Side-chain swaps in a nanobody directed at a bacterial HepT-like protein

The target, a bacterial HepT-like domain-containing protein, has the sequence: MLWSAGTRGYFMNKQTILEQVRWELGCLERLEYLARELYAVPEAARRPWDAAAAAKYISDMFRGLENLCKRKSRYLSEPFPEGPDSHAQILKDFLGPEGPGHTLDPEIVHRLRLYKGFRHRFIHGYGFELDWEVVEEPLRLLPETIDALRVTWNLWLDSLP

The starting binder, a nanobody (VHH) of 118 residues, has the sequence: QVKLEESGGGLVQAGGSLRLSCAASGRTSNIYAMGWFRQTPGKERELVAAIALRTGYTHYADSVKGRFTISRDNAKSTVYLQMNSLKPEDTAVYYCAALQSGGSSSYWGPGTQVTVSS

Backbone model:
């Protein structure tokens, strides 16, 4: 008798979710490296496109978080937010009492909310309109934010039966 | 392969302090986070504290915030847990854990007993 989809919390095996989460955490690790390398470039060697690259890295971190949330929802057979307000709802669910981010330090939570708003600016603007001063601090803080997410998601994996 | 070895556990009176150490050996260059879990008989293990080794980001369980401090010495591949203002409910086996880069598994130490007497 084959198991079937149709009830909550049972659609894919545990090995698959472990592989998917670990793969996405590997992408976040690479992004952390790129953010550190970009921030380390001396001001005299900074190129006109470096602010756009920083903005892309910030956006990619948030996309990685949303991908992880989607994988979690599919594993648990839970609905996943869709539509124009989905980004806000995904973050709210992640940080909520049942979400993996429930225990994140308040500073990280605040930073994630700011990054969500910053991502919206990239969708509506040209990259050459970004000044380094706008992205400098978010970029500087990105490695620590990524490490907090990597720890958080590993704790969630450890909690799975 | 990574091996973890805890030390510094023991018996202490309530209000006292202990400092746990966890030394990592083997292929330590790709460990990105280390931490401490604790377990009492009949309960699930719980996270106590974690530290990201490159950035120094720390995370603590609510029950230990303000009393425990996790720290690192990357040159020695070692993390420490300074436990102050100890309470009888802190009595547990404390396990060191490490997270390895590249999607590999976690590693665990054998554990060290901490006993806090009233």
């Amino acid at each position: 008798m084959l198991w079937s989809a149709g009830t909550r919390g049972y659609f894919m095996n545990k090995q698959t979710i472990l592989e998917q989460v670990r793969w996405e955490l590997g992408c976040l690790e690479r992004l952390e490296y790129l953010a550190r390398e970009l921030y380390a470039v001396p001001e005299a060697a900074r190129r006109p496109w470096d602010a756009a690259a920083a903005a892309k890295y910030i956006s990619d971190m948030f996309r990685g978080l949303e991908n992880l949330c989607k994988r979690k929802s599919r594993y648990l057979s839970e609905p996943f937010p869709e539509g124009p307000d989905s980004h806000a709802q995904i973050l709210k669910d992640f940080l909520g009492p049942e979400g993996p981010g429930h225990t994140l330090d308040p500073e990280i939570v605040h930073r994630l909310r700011l990054y969500k708003g910053f991502r919206h600016r990239f969708i509506h603007g040209y990259g050459f309109e970004l000044d380094w001063e706008v992205v400098e601090e978010p970029l500087r803080l990105l490695p620590e934010t990524i490490d907090a997410l990597r720890v958080t998601w590993n704790l969630w994996l450890d909690s799975l039966p | 392969q990574v091996k973890l070895e805890e030390s510094g556990g023991g018996l202490v009176q309530a209000g006292g302090s202990l400092r746990l150490s966890c030394a990592a050996s083997g292929r330590t260059s790709n460990i990105y986070a280390m931490g401490w879990f604790r377990q009492t008989p009949g309960k699930e293990r719980e996270l106590v504290a974690a530290i990201a080794l490159r950035t120094g980001y720390t995370h603590y369980a609510d029950s230990v915030k303000g009393r425990f401090t996790i720290s690192r010495d990357n040159a020695k591949s070692t993390v420490y847990l300074q436990m102050n203002s100890l309470k009888p409910e802190d009595t547990a086996v404390y396990y060191c854990a490490a997270l390895q880069s590249g999607g590999s598994s976690s590693y665990w130490g054998p554990g060290t007993q901490v006993t806090v007497s009233s």

The site is a mostly helical surface of the target, formed by the stretch from P143 to D158, residues between L18 and R36, and the region from T103 to I108. The binder's CDR2 lies over the target's P143 to A148, CDR1 and CDR3 meet at the target's N154, and framework residues F37 and L47 cover the target's L155. Numbering runs sequentially along each chain and follows no antibody scheme.

All structures and binding effects described here come from computation, not from measurement. Each mutant is made from the best design so far, called the reference, and is compared with it. Swap positions always belong to the binder.

1. Swapping A to I at position 50 and A to K at position 52 is predicted to be strongly unfavorable for binding. In the reference, both alanines lie in CDR2, with A50 grazing the target's V151 and A52 resting against the target's D147. The mutant cannot be placed on the target with confidence. Lysine might seem a good partner for aspartate, but both replacements demand more room, so crowding is a plausible cause. The two effects cannot be separated.

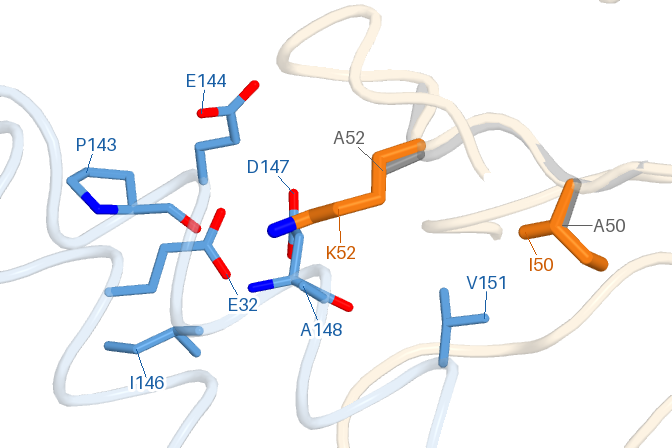
A to I at position 50 and A to K at position 52, overlaid on the reference pose near the target's D147 and V151, with old side chains gray, new ones orange and target residues blue. Each close-up shows one of several predicted models, with close polar atoms joined by dashes; the description keeps to bonds found in a majority of the models.

2. Where R to S at position 54 and S to P at position 104 are made together, the binder's predicted affinity falls sharply. R54, in CDR2, forms a salt bridge with the target's E32, although it also sits near the like charges of the target's R36 and R150. The binder's S104, in CDR3, only brushes the target's R22. No reliable complex emerges. Serine gives up the salt bridge and proline restricts the loop backbone, and either could be responsible.

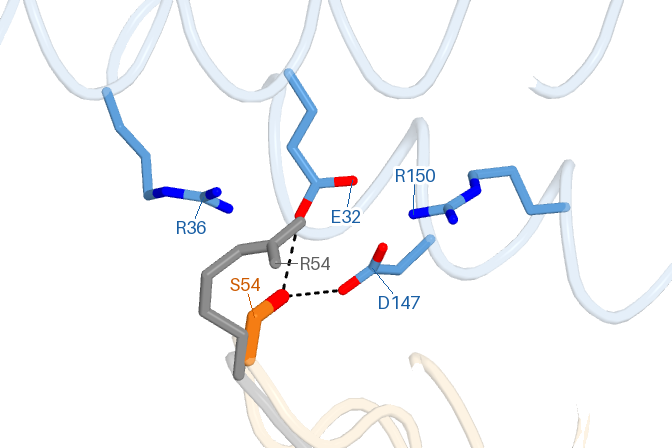
R to S at position 54, with the target's E32, R36, D147 and R150.

3. The expectation is that swapping Y to P at position 32 greatly weakens binding. This CDR1 tyrosine lies against the target's R150 and hydrogen-bonds to the target's N154. Proline has neither an aromatic face nor a hydroxyl to offer, which may be why the mutant's placement is uncertain.

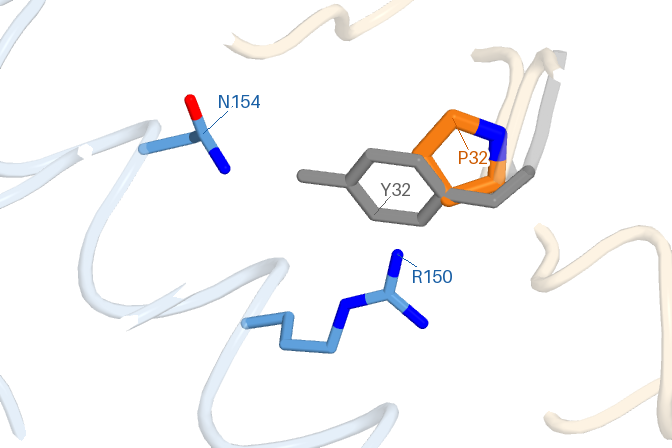
Y to P at position 32, overlaid on the reference pose beside the target's R150 and N154.

4. The calculations indicate that Y to I at position 57, combined with L to M at position 99, strongly disfavors complex formation. Y57, in CDR2, spreads across the target's I108, E144 and A148, while L99, in CDR3, leans on the target's N154. The mutant has no dependable binding geometry. Both new residues are hydrophobic, so shape may matter more than oiliness, though neither swap can be blamed individually.

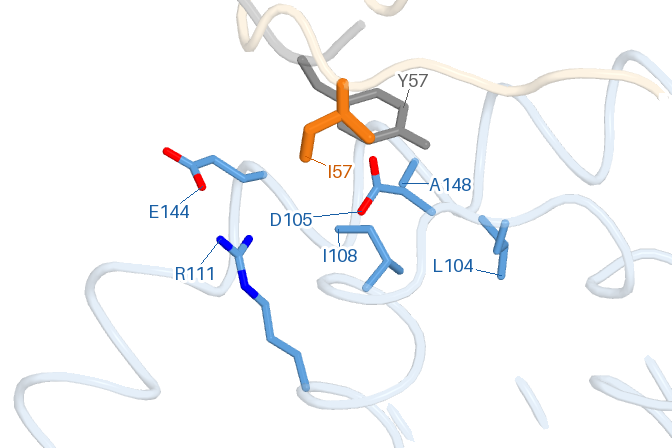
Y to I at position 57, with the target's D105, I108, E144 and A148.

5. The mutant with G to I at position 103 and S to T at position 105 loses predicted affinity. Both original CDR3 residues make only glancing contact with the target's R22, yet the model no longer settles on a clear complex. Branched side chains could limit the shapes open to the loop, but such faint contacts do not explain the loss.

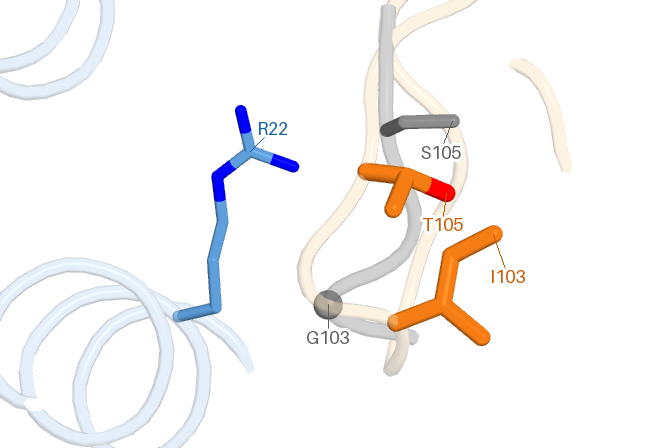
G to I at position 103 and S to T at position 105, with the target's R22.

6. Pairing Y to F at position 57 with S to G at position 101 is computed to be highly unfavorable for binding. Each swap removes a hydroxyl. Phenylalanine retains the ring that covers the target's I108, E144 and A148, while glycine lacks the side chain of S101, the CDR3 residue that hydrogen-bonds to the target's E29. The mutant's position on the target is unresolved, and the pairing leaves open whether phenylalanine alone would be tolerated.

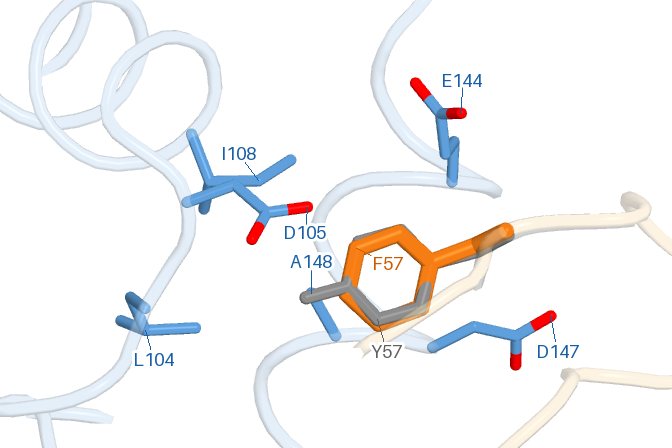
Y to F at position 57, overlaid on the reference pose among the target's I108, E144, D147 and A148.

7. When L to H at position 99 is the only swap, modelled affinity drops steeply. A flat, polar ring replaces the leucine that rests on the target's N154, and no trustworthy pose results. Histidine could in principle hydrogen-bond with asparagine, so the reference contact gives little explanation for the loss.

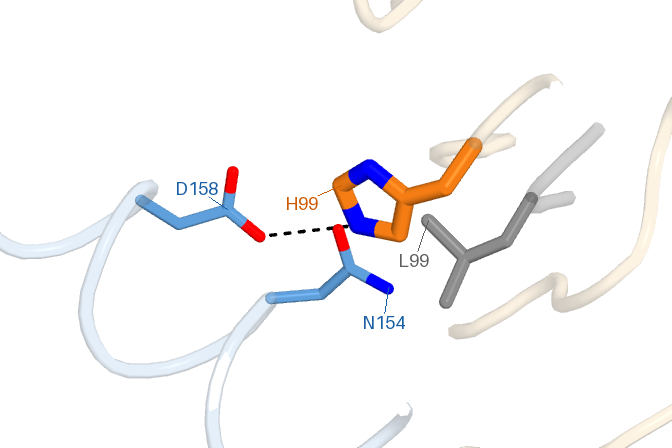
L to H at position 99, with the target's N154 and D158.

8. Swapping Y to D at position 32 is expected to weaken binding severely. An acid near the target's R150 looks attractive in terms of charge, but the mutant does not dock convincingly. Taken with the proline result, this suggests that the position depends on tyrosine's reach and broad surface, which let it cover R150 while bonding to the target's N154.

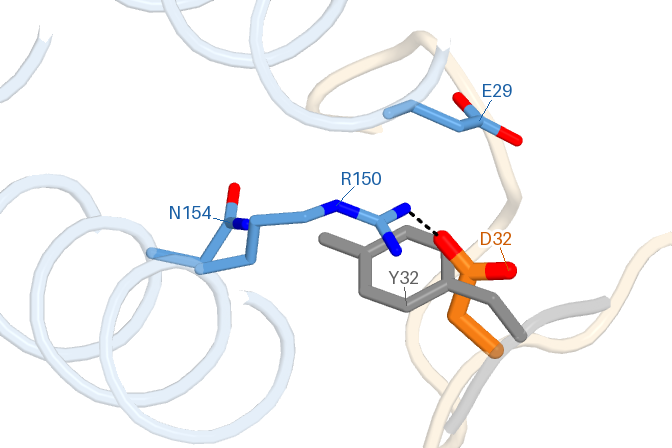
Y to D at position 32, with the target's E29, R150 and N154.

9. By calculation, Y to L at position 57 heavily disfavors association with the target. The mutant's arrangement is again uncertain, and here the swap stands alone. Leucine is hydrophobic but shorter than tyrosine and not flat, so it probably cannot span the target's I108, E144 and A148 in the same way.

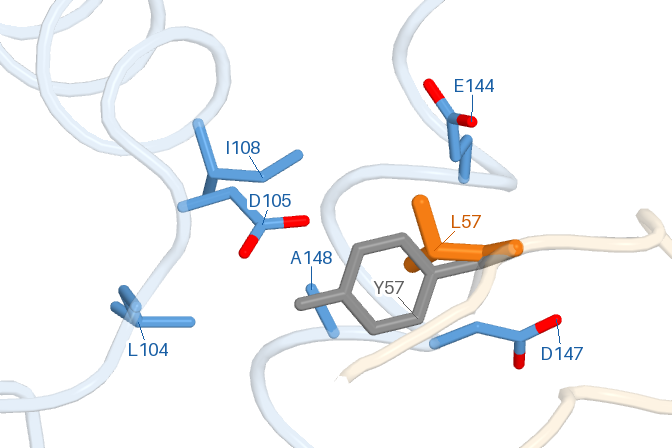
Y to L at position 57, overlaid on the reference pose near the target's I108, E144 and A148.

10. The mutant carrying T in place of L at position 99 loses much of its predicted affinity. No credible complex is found. Threonine is shorter and more polar than leucine, and it may fall short of the target's N154. The starting design remains the reference.

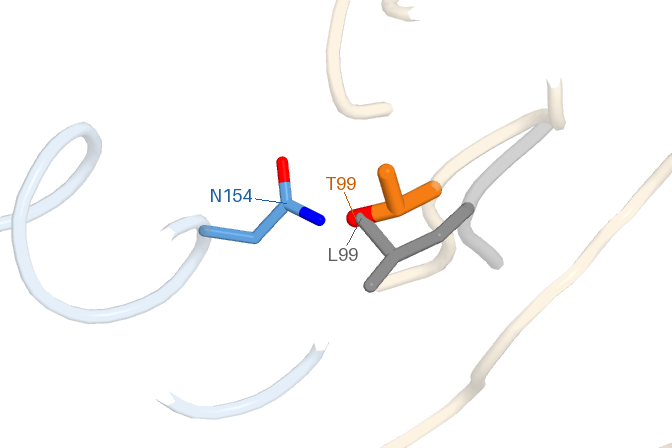
L to T at position 99, with the target's N154.

11. Swapping H to Q at position 59 together with S to L at position 105 is predicted to be favorable for binding. H59, in CDR2, touches the target's T103 and hydrogen-bonds to its backbone, and glutamine likewise touches and bonds to that residue. The binder's position 105 trades a faint contact with the target's R22 for one with the target's N154. The binder's Y57 also gains contact with the target's D105, including a hydrogen bond to its backbone. The benefit may come from a small resettling of the interface and cannot be assigned to either swap. This mutant becomes the reference.

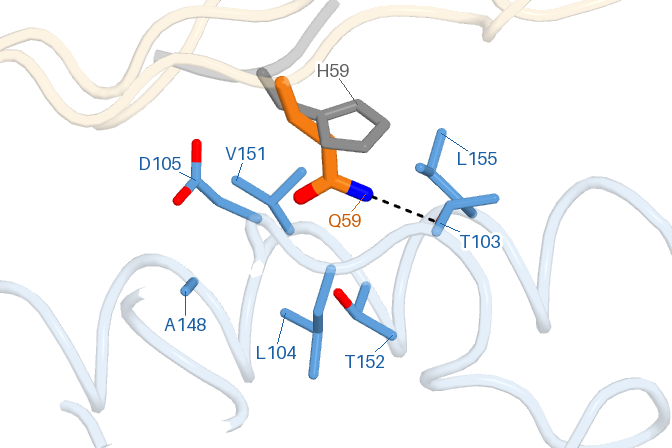
H to Q at position 59, with the target's T103, L104, D105 and T152.

12. With Y to D at position 57 and G to T at position 103, computed affinity falls a long way, and the mutant cannot be positioned reliably. Aspartate removes the ring lying across the target's D105, I108, E144 and A148, and brings a negative charge to an already acidic patch. That fits the other losses at position 57, although replacing the CDR3 glycine beside the target's R22 may contribute.

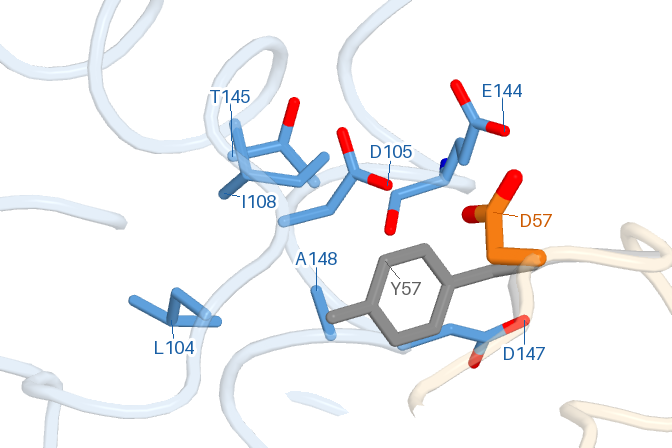
Y to D at position 57, overlaid on the reference pose near the target's D105, I108, E144 and D147.

13. The prediction is that A to R at position 52 greatly weakens binding. Alanine fits against the target's D147, whereas the arginine mutant yields no well-defined complex. As with the earlier lysine, a complementary charge brings no evident benefit. This single swap supports the inference that there is too little room for a long side chain.

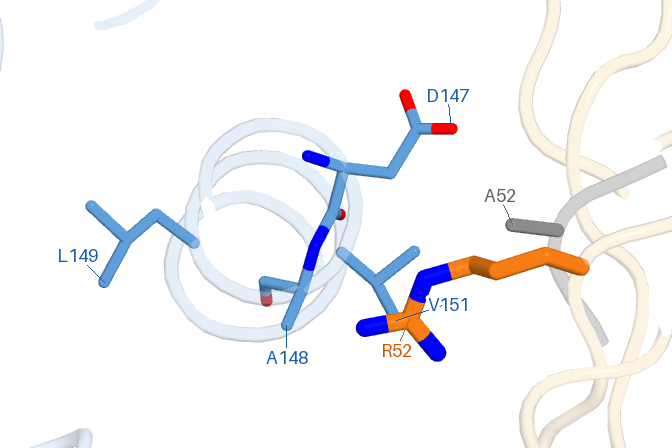
A to R at position 52, with the target's D147, A148 and V151.

14. Made on the current reference, L to H at position 99 is calculated to be roughly neutral toward complex formation. Histidine keeps the contact with the target's N154 and adds a hydrogen bond to the target's D158. The binder's Q59 and S106 also gain hydrogen bonds, to the target's T152 and D158 respectively, without a net advantage. The same swap is very costly in the starting design, so its effect appears to depend on the residues at binder positions 59, 105 or both. The reference is unchanged.

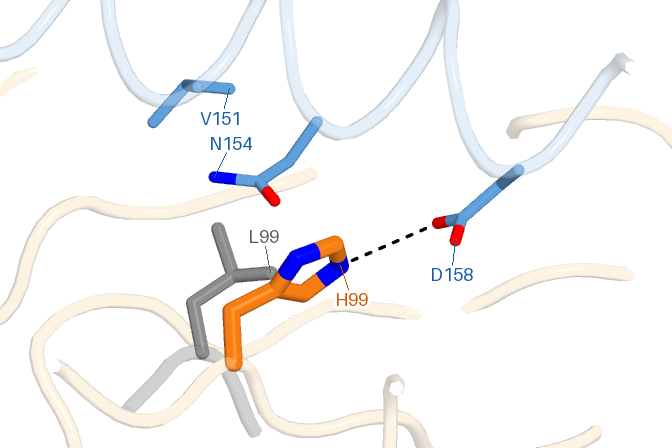
L to H at position 99, with the target's V151, N154 and D158.

15. The mutant with L swapped to F at position 99 gains predicted affinity. Phenylalanine keeps the contact with the target's N154 and extends it to the target's L155. Elsewhere, the binder's Y32 gains a hydrogen bond to the backbone of the target's R150, and the binder's S106 gains one to the target's D158. A large nonpolar ring seems to fill this space better than leucine or the more polar histidine. This mutant becomes the reference.

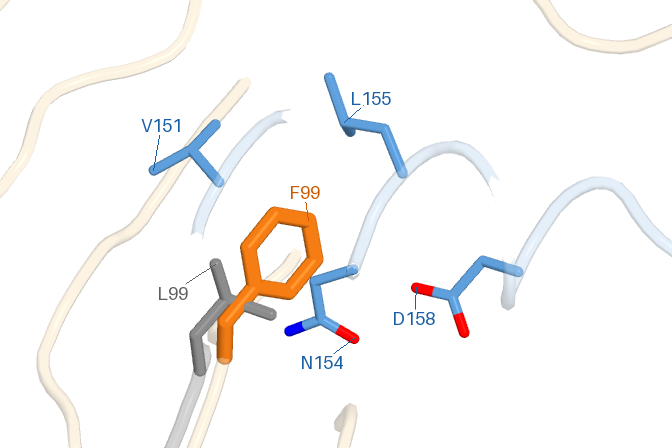
L to F at position 99, with the target's V151, N154, L155 and D158.

16. Swapping F to S at position 99 is modelled as very unfavorable for binding. Serine loses the target's L155 and scarcely reaches N154, and a new hydrogen bond from the binder's Q59 to the target's T152 does not compensate. Together with the threonine result, this points to a need for bulk here.

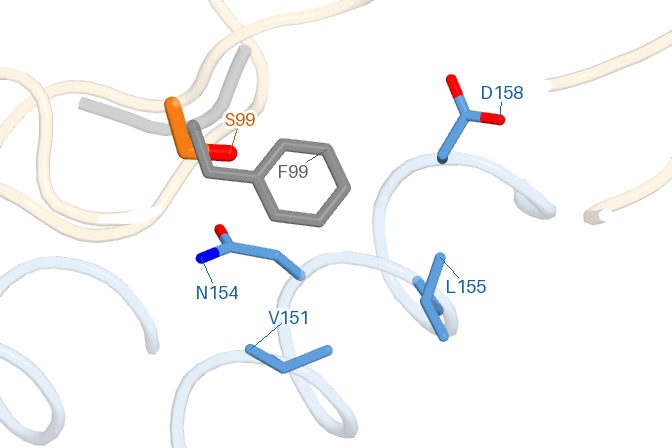
F to S at position 99, with the target's V151, N154, L155 and D158.

17. Where T to F is made at position 58, predicted affinity declines. This CDR2 residue has only marginal contact with the target's D105 before and after the swap, so the added ring finds no surface to cover. The contacts do not account for the decline.

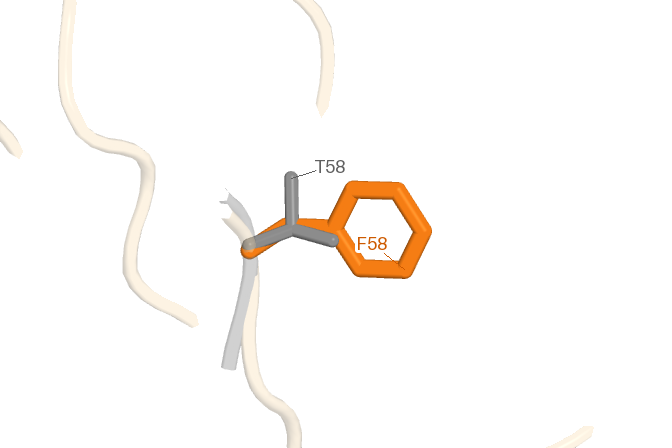
T to F at position 58, with no target residue near enough to be drawn.

18. Swapping S to Y at position 106 is expected to strengthen binding. In the reference, this CDR3 serine only hydrogen-bonds to the target's D158. Tyrosine bonds to both N154 and D158 on the target and lies against them, probably helping because it keeps a hydroxyl while adding a broad surface. The binder's L105 now meets the target's D158, and the binder's Y57 exchanges contact with the target's D105 for D147. The gain comes despite the binder's R54 moving near the like charge of the target's R150. This mutant becomes the reference.

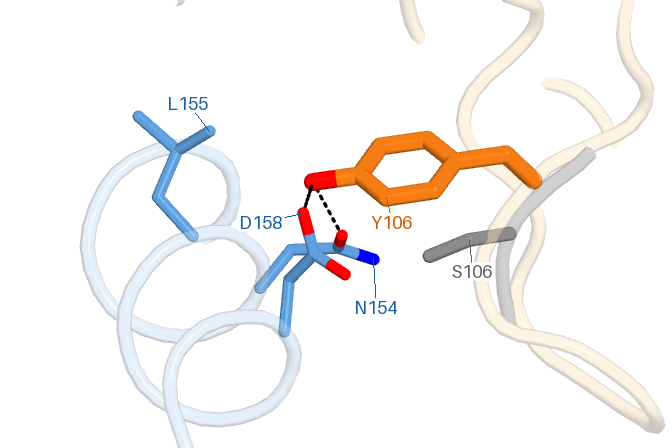
S to Y at position 106, with the target's N154, L155 and D158.

The best design overall carries H to Q at position 59, L to F at position 99, S to L at position 105 and S to Y at position 106. Its predicted binding is far better than that of the starting design, and its interface is modelled with confidence.

Its sequence is: QVKLEESGGGLVQAGGSLRLSCAASGRTSNIYAMGWFRQTPGKERELVAAIALRTGYTQYADSVKGRFTISRDNAKSTVYLQMNSLKPEDTAVYYCAAFQSGGSLYYWGPGTQVTVSS

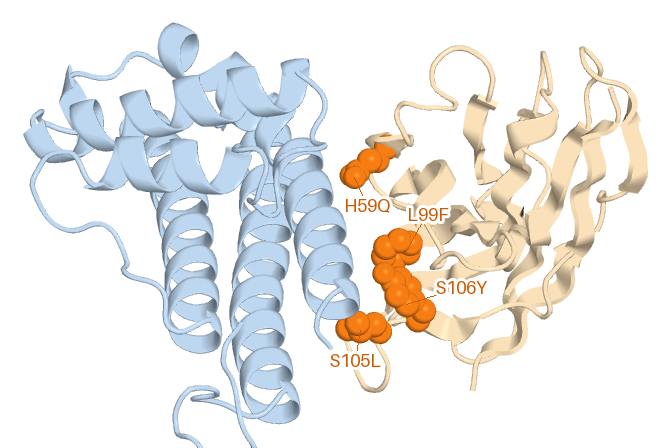
The whole final complex, with the target pale blue, the binder pale orange and the side chains that differ from the start shown as orange spheres.

The predictions favor a binder that lays aromatic side chains along the target's helical surface from E144 to D158. Tyrosine at position 57 covers the target's I108, E144, D147 and A148, and tyrosine at position 32 engages the target's R150 and N154. Phenylalanine at position 99 fills the space over the target's V151, N154 and L155, alongside the binder's F37 and L47. Tyrosine at position 106 supplies both surface and hydrogen bonds at the target's N154 and D158.

Around these rings, the favored design keeps a small alanine at position 52 and a threonine at position 55 that hydrogen-bonds to the target's D147. The backbone of the binder's S101, G103 and S104 bonds to the target's R22, and the binder's L105 reaches the target's L18, L157 and D158. That leucine and Q59 are supported only as a pair. The role of the binder's R54 is unsettled, since its starting salt bridge is absent from the final model.

The predictions argue against replacing the tyrosines at positions 32 and 57, placing long basic residues at position 52, using small polar residues at position 99, or adding a ring at position 58. On this target they reward side chains that fit the surface, and a nearby opposite charge is not sufficient reason for a swap.